Substitutions in a minibinder against an ATP-binding sugar transporter

The target was a protein annotated as an ATP-binding sugar transporter, and the sequence used may represent just one domain.

Target sequence: MPLPLKKAVDSLFNRCGTIGNYQGRGVLFLLIEPDEVVGVGFVKAHTDTHFMKIRMSDAPDLAVGDTIETDAVTYRVHKEPVKDIHNLVWSVDVLCN

Starting binder, a helical design of 72 residues: SRRMRLRRYRRQARRARARLRQMPSAEAQDLADDIQDAIYYIEDALEYGDESRLELLEIWAKKLLADARRIL

The site on the target included a helical stretch from L5 to C16, preceded by L3 and P4. Strands contributed L30, I32, K53, V89 and S91, and loops added E33 to D35 and D84 to H86. The binder faced this surface mainly with its second and third helices.

All structures and effects on binding were assessed by computer modelling, and none was measured. Each variant was compared with the parent, the best design up to that point, and its substitutions were kept only if it did better.

With Y40I, the modelled interface deteriorated. The tyrosine on binder helix 2 had rested against target P2, whereas isoleucine met target L3. The binder shifted, and although new salt bridges formed, its Y41 lost a hydrogen bond to the target L3 backbone. The broad ring may have suited this pose better than a short, branched side chain.

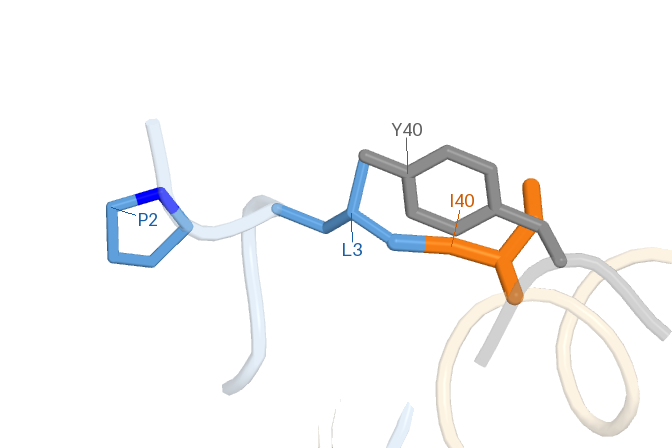
Binder Y40I near target P2 and L3, with the old side chain gray, the new one orange and target residues blue, as in all close-ups. Here and below, any dashes link polar atoms that lie close in one sampled model; the text goes by what most predictions agree on, which may be fewer bonds.

D37S+D67E was predicted to diminish binding. On helix 2, position 37 traded contact with target L3 for target A8. On helix 3, the longer glutamate preserved the salt bridge to target R15. The pose moved and binder Y40 left target P2, but neither substitution could be blamed separately.

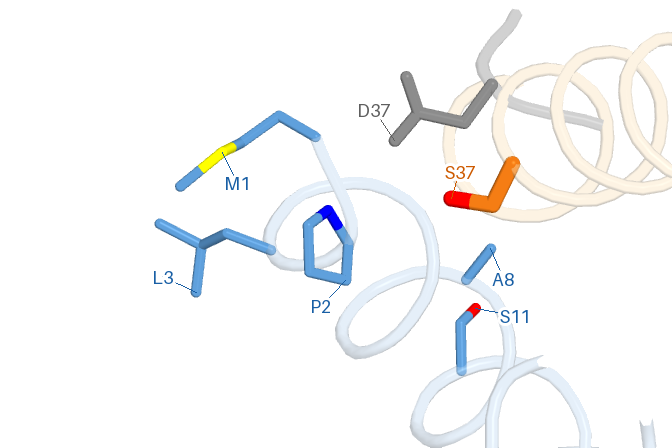
Binder D37S with target M1, P2, L3, A8 and S11.

Q22A+R53Q was predicted to be tolerated, with no net gain. Position 22, on binder helix 1, had no lasting target contact in either form. On helix 3, glutamine replaced a similarly unengaged arginine, lying against target I85 and hydrogen bonding to target H86. Losses elsewhere may have offset these additions.

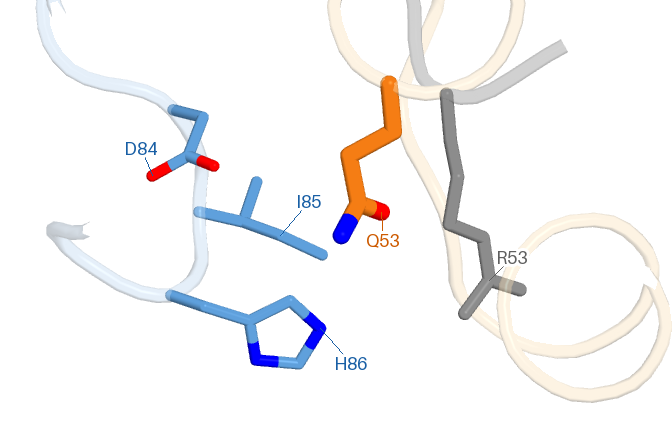
Binder R53Q beside target D84, I85 and H86.

Y41F was expected to reduce affinity. This helix 2 tyrosine had packed against target L3, L5 and A8 while hydrogen bonding to the backbone of L3 and L5. Phenylalanine retained the packing and added target P4, but lost both bonds. Since the two side chains differ only by a hydroxyl, that group probably mattered here.

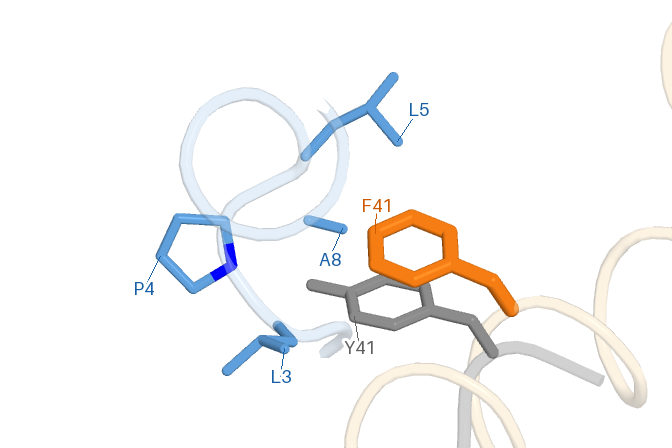
Binder Y41F with target L3, P4, L5 and A8.

W60V+D67Q left the modelled interface about as good as before. The helix 3 tryptophan had covered target A8 and L12, while the small valine reached only L12. Glutamine turned the salt bridge with target R15 into a hydrogen bond. The binder resettled with its L31 and D34 packed against R15, perhaps compensating.

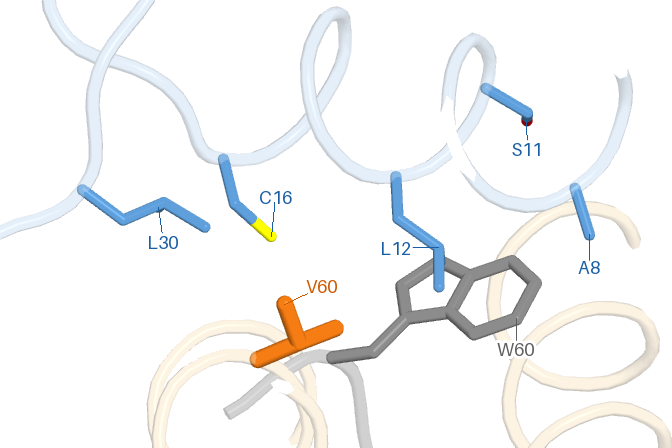
Binder W60V with target A8, S11, L12, C16 and L30.

Y41M+E55N was predicted to be damaging. Methionine still touched target L5 and A8 but made none of the tyrosine's backbone bonds. The shorter asparagine on helix 3 only grazed target I32, and the pose changed. The result agreed with Y41F, although either substitution could have contributed.

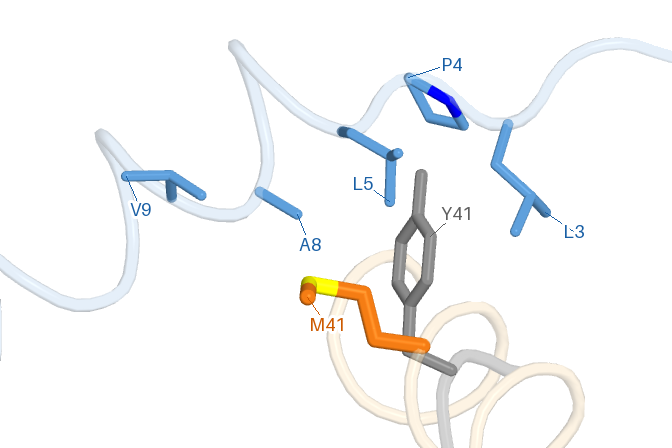
Binder Y41M with target L3, P4, L5, A8 and V9.

D37F+L56D was expected to reduce affinity sharply. In the parent, D37 had touched target L3, and L56 on helix 3 had lain against target K53. The variant could not be placed reliably, so its contacts were unknown. Crowding by the ring or burial of the new charge were both plausible causes.

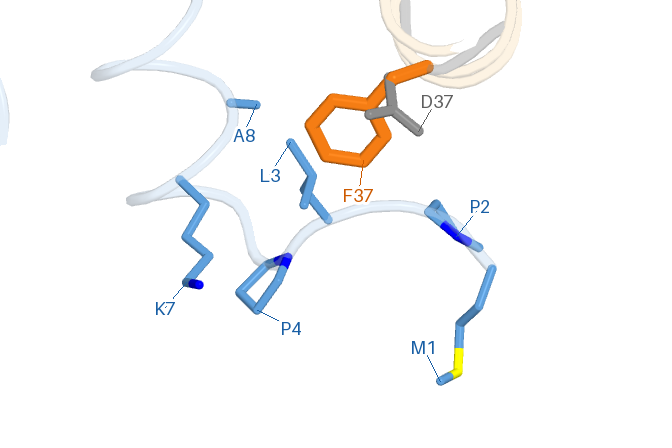
Binder D37F, laid onto the parent's pose, with target M1, P2, L3, P4, K7 and A8.

K63I was predicted to diminish binding severely. The helix 3 lysine had packed against target R15 and C16, and without it no dependable pose emerged. Lysine offers a flexible carbon chain with a polar tip, and a wholly nonpolar residue that branches near the backbone may have fitted this spot poorly.

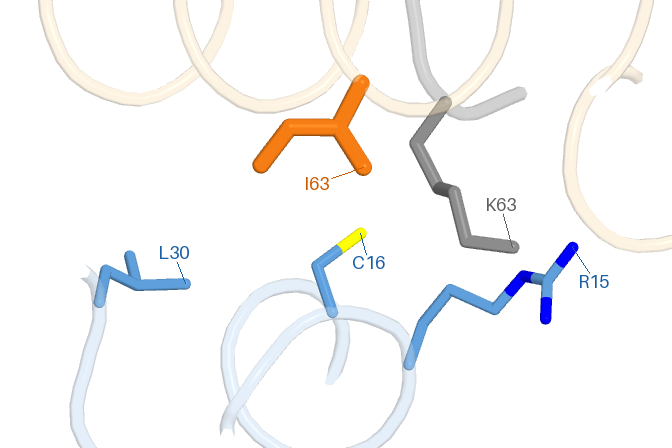
Binder K63I next to target R15, C16 and L30.

With R53Q+E55Q, the modelled interface improved. Binder Q53 only brushed target H86, but Q55 kept the packing on target I32 and added a hydrogen bond to target K53, as did binder S52. A neutral amide may have been more comfortable than a carboxylate near the acidic target residues E33 and D35. The earlier neutral result involving R53Q pointed toward E55Q, without isolating it. This variant became the parent.

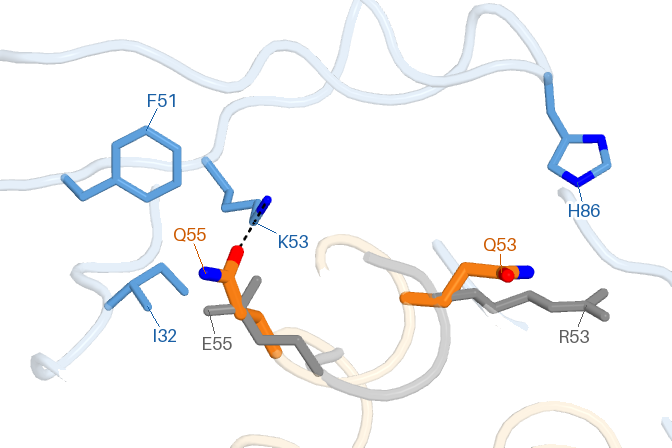
Binder E55Q and R53Q with target I32, F51, K53 and H86.

W60F was predicted to boost binding. Where tryptophan had contacted target A8 and L12, phenylalanine lay along S11, L12, R15 and C16. The binder shifted, and its D37 left target L3 to form a salt bridge with K7 and a hydrogen bond with S11. The smaller ring apparently allowed a better fit along the target helix while covering more of it than valine had. W60F was carried forward.

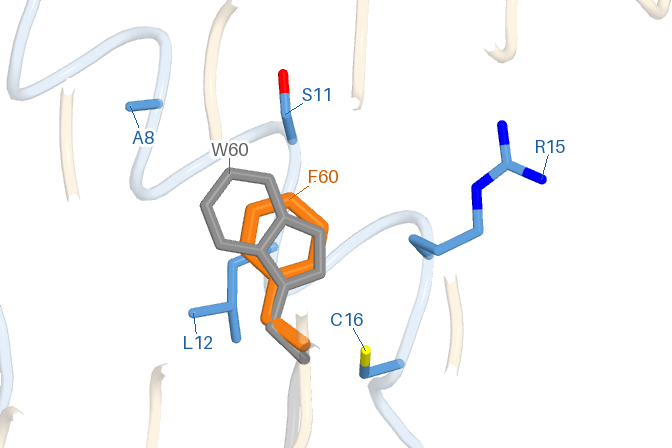
Binder W60F with target A8, S11, L12, R15 and C16.

Under Q55E+L64F, the modelled interface deteriorated greatly. The restored glutamate formed a salt bridge with target K53, and position 64 on helix 3 switched from target R15 to L12. Binder L56 lost its contacts with target L12 and L30. The bulky ring may have displaced it, or the returning charge may have been costly despite its new partner.

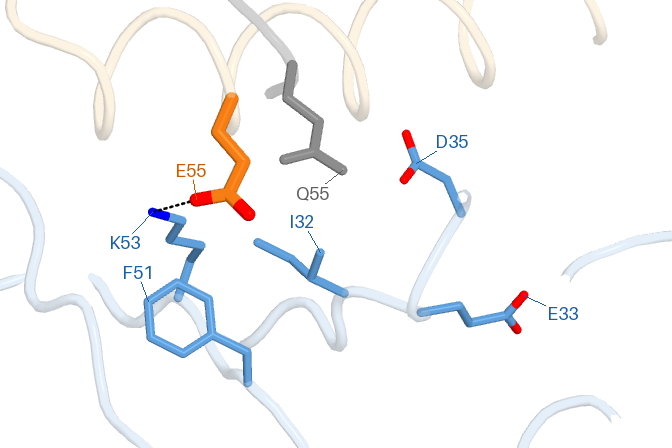
Binder Q55E with target I32, E33, D35, F51 and K53.

D34Y was predicted to be damaging. The helix 2 aspartate had formed a salt bridge with target R15, which tyrosine replaced with packing on S11 and R15. Binder D37 also lost its bridge to target K7, and binder Y41 lost some packing. Extra ring surface seemed a poor exchange for charge pairing.

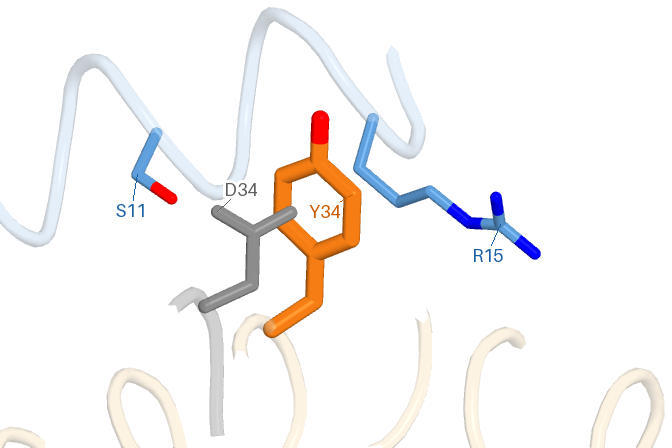
Binder D34Y beside target S11 and R15.

I59V+A66S was expected to leave affinity essentially unchanged. Both substitutions lay on helix 3. Isoleucine and valine alike only skimmed target C16, L30 and I32, and position 66 stayed out of steady contact, so little at the interface was altered.

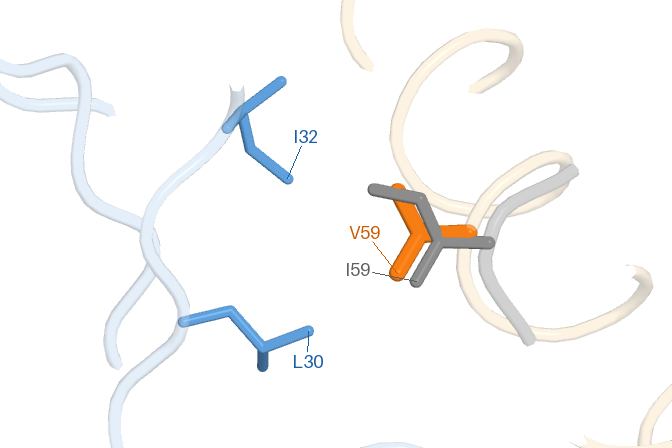
Binder I59V with target L30 and I32.

I59V+L64V was predicted to be advantageous. Position 59 kept its faint contacts, while V64 largely withdrew from target R15, on which leucine had packed. No contacts were gained, so they did not explain the result. The previous variant suggested that L64V made the difference, perhaps by easing crowding, though it was never tried alone. Both substitutions entered the parent.

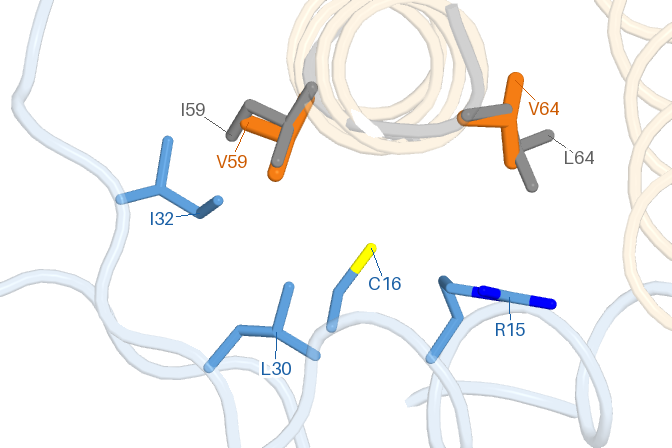
Binder I59V and L64V with target R15, C16, L30 and I32.

For Q53E+K63N, the modelled interface held steady. Position 53 stayed peripheral, moving from the target loop around I85 toward target K53. Asparagine preserved the packing on target R15 and C16 and hydrogen bonded to R15. Set beside K63I, this suggested that polarity or shape mattered more at position 63 than positive charge.

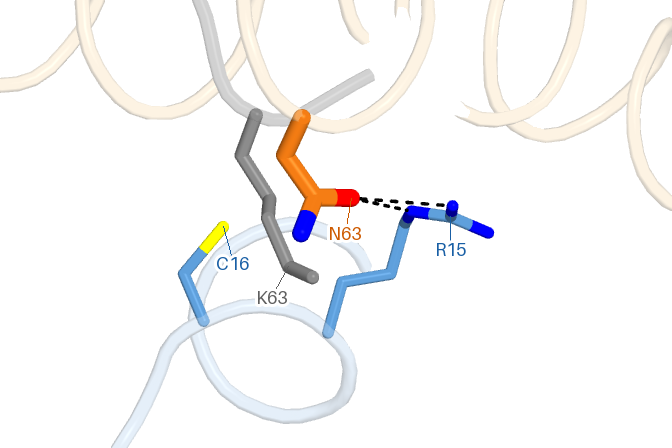
Binder K63N next to target R15 and C16.

Y40I, tried again on this parent, was predicted to be tolerated without benefit. Tyrosine now touched target L3, P4 and L5, and isoleucine kept only P4. The same substitution had been harmful in the starting design, so its effect apparently depended on the pose and surrounding sequence.

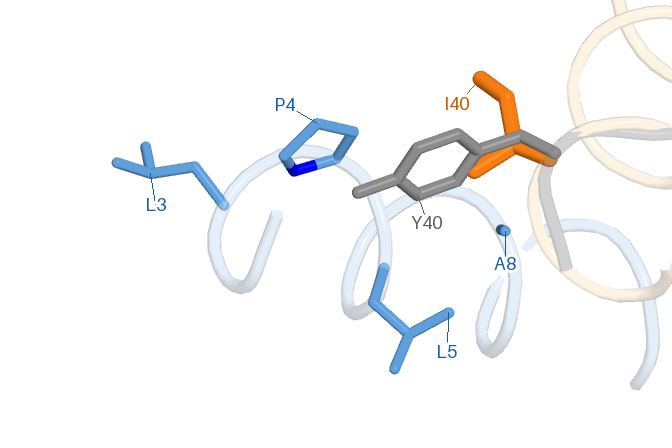
Binder Y40I with target L3, P4, L5 and A8.

Y40E+D44Q was expected to reduce affinity. Glutamate gave up the packing on target L3, P4 and L5. One turn further along helix 2, glutamine still touched target L5 but lost the aspartate's hydrogen bond to target H86. Either loss could have been responsible.

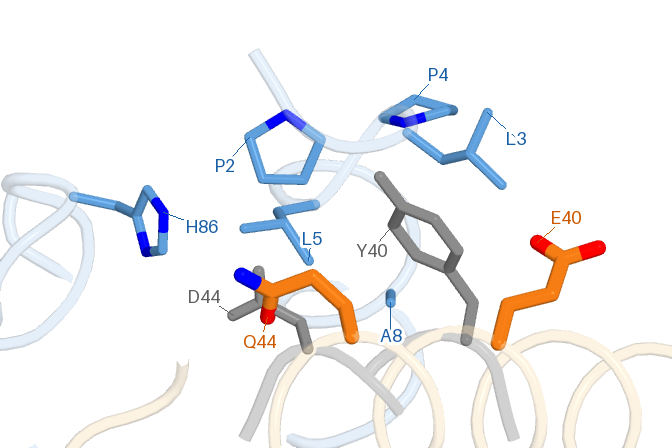
Binder D44Q and Y40E with target P2, L3, P4, L5, A8 and H86.

The best design overall carried R53Q+E55Q+I59V+W60F+L64V. It was predicted to bind far better than the starting design, and its interface was modelled with confidence.

Final binder sequence: SRRMRLRRYRRQARRARARLRQMPSAEAQDLADDIQDAIYYIEDALEYGDESQLQLLEVFAKKVLADARRIL

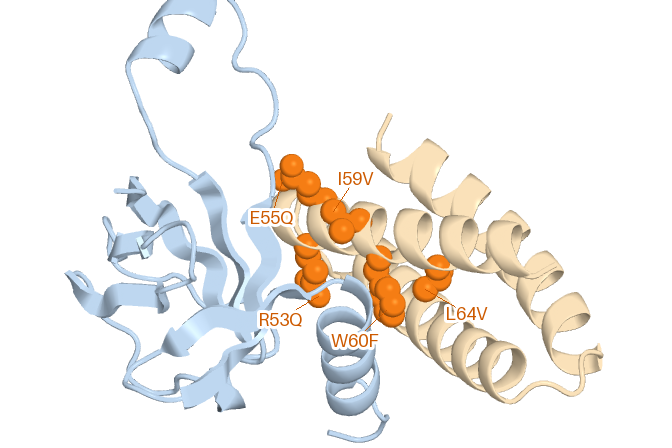
The final complex, with the target pale blue, the binder pale orange and side chains that differ from the start as orange spheres.

The predictions favored a binder that covered the nonpolar face of the target helix with well-fitted rings. Tyrosine was preferred at binder position 41, against target L5, A8, V9 and L12, and phenylalanine at 60, against target S11, L12 and R15. Binder L56 added packing on target L12, while position 40 accepted tyrosine or, in the later pose, isoleucine near target P4.

Around this core, the favored design paired binder D34 and D67 with target R15 and binder D37 with target K7, although the charge at 67 appeared negotiable. It placed neutral glutamine at 55 beside target I32, small valines at 59 and 64, and lysine at 63, where asparagine also served. Binder D44 and S52 supplied hydrogen bonds to target H86 and to target K53 and S91, respectively.

The clearest changes to avoid, by these predictions, were isoleucine at binder position 63, tyrosine at 34 and removal of the hydroxyl at 41. Phenylalanine at 37 or 64, aspartate at 56 and glutamate at 40 also deserved caution, though each was tried only alongside another substitution.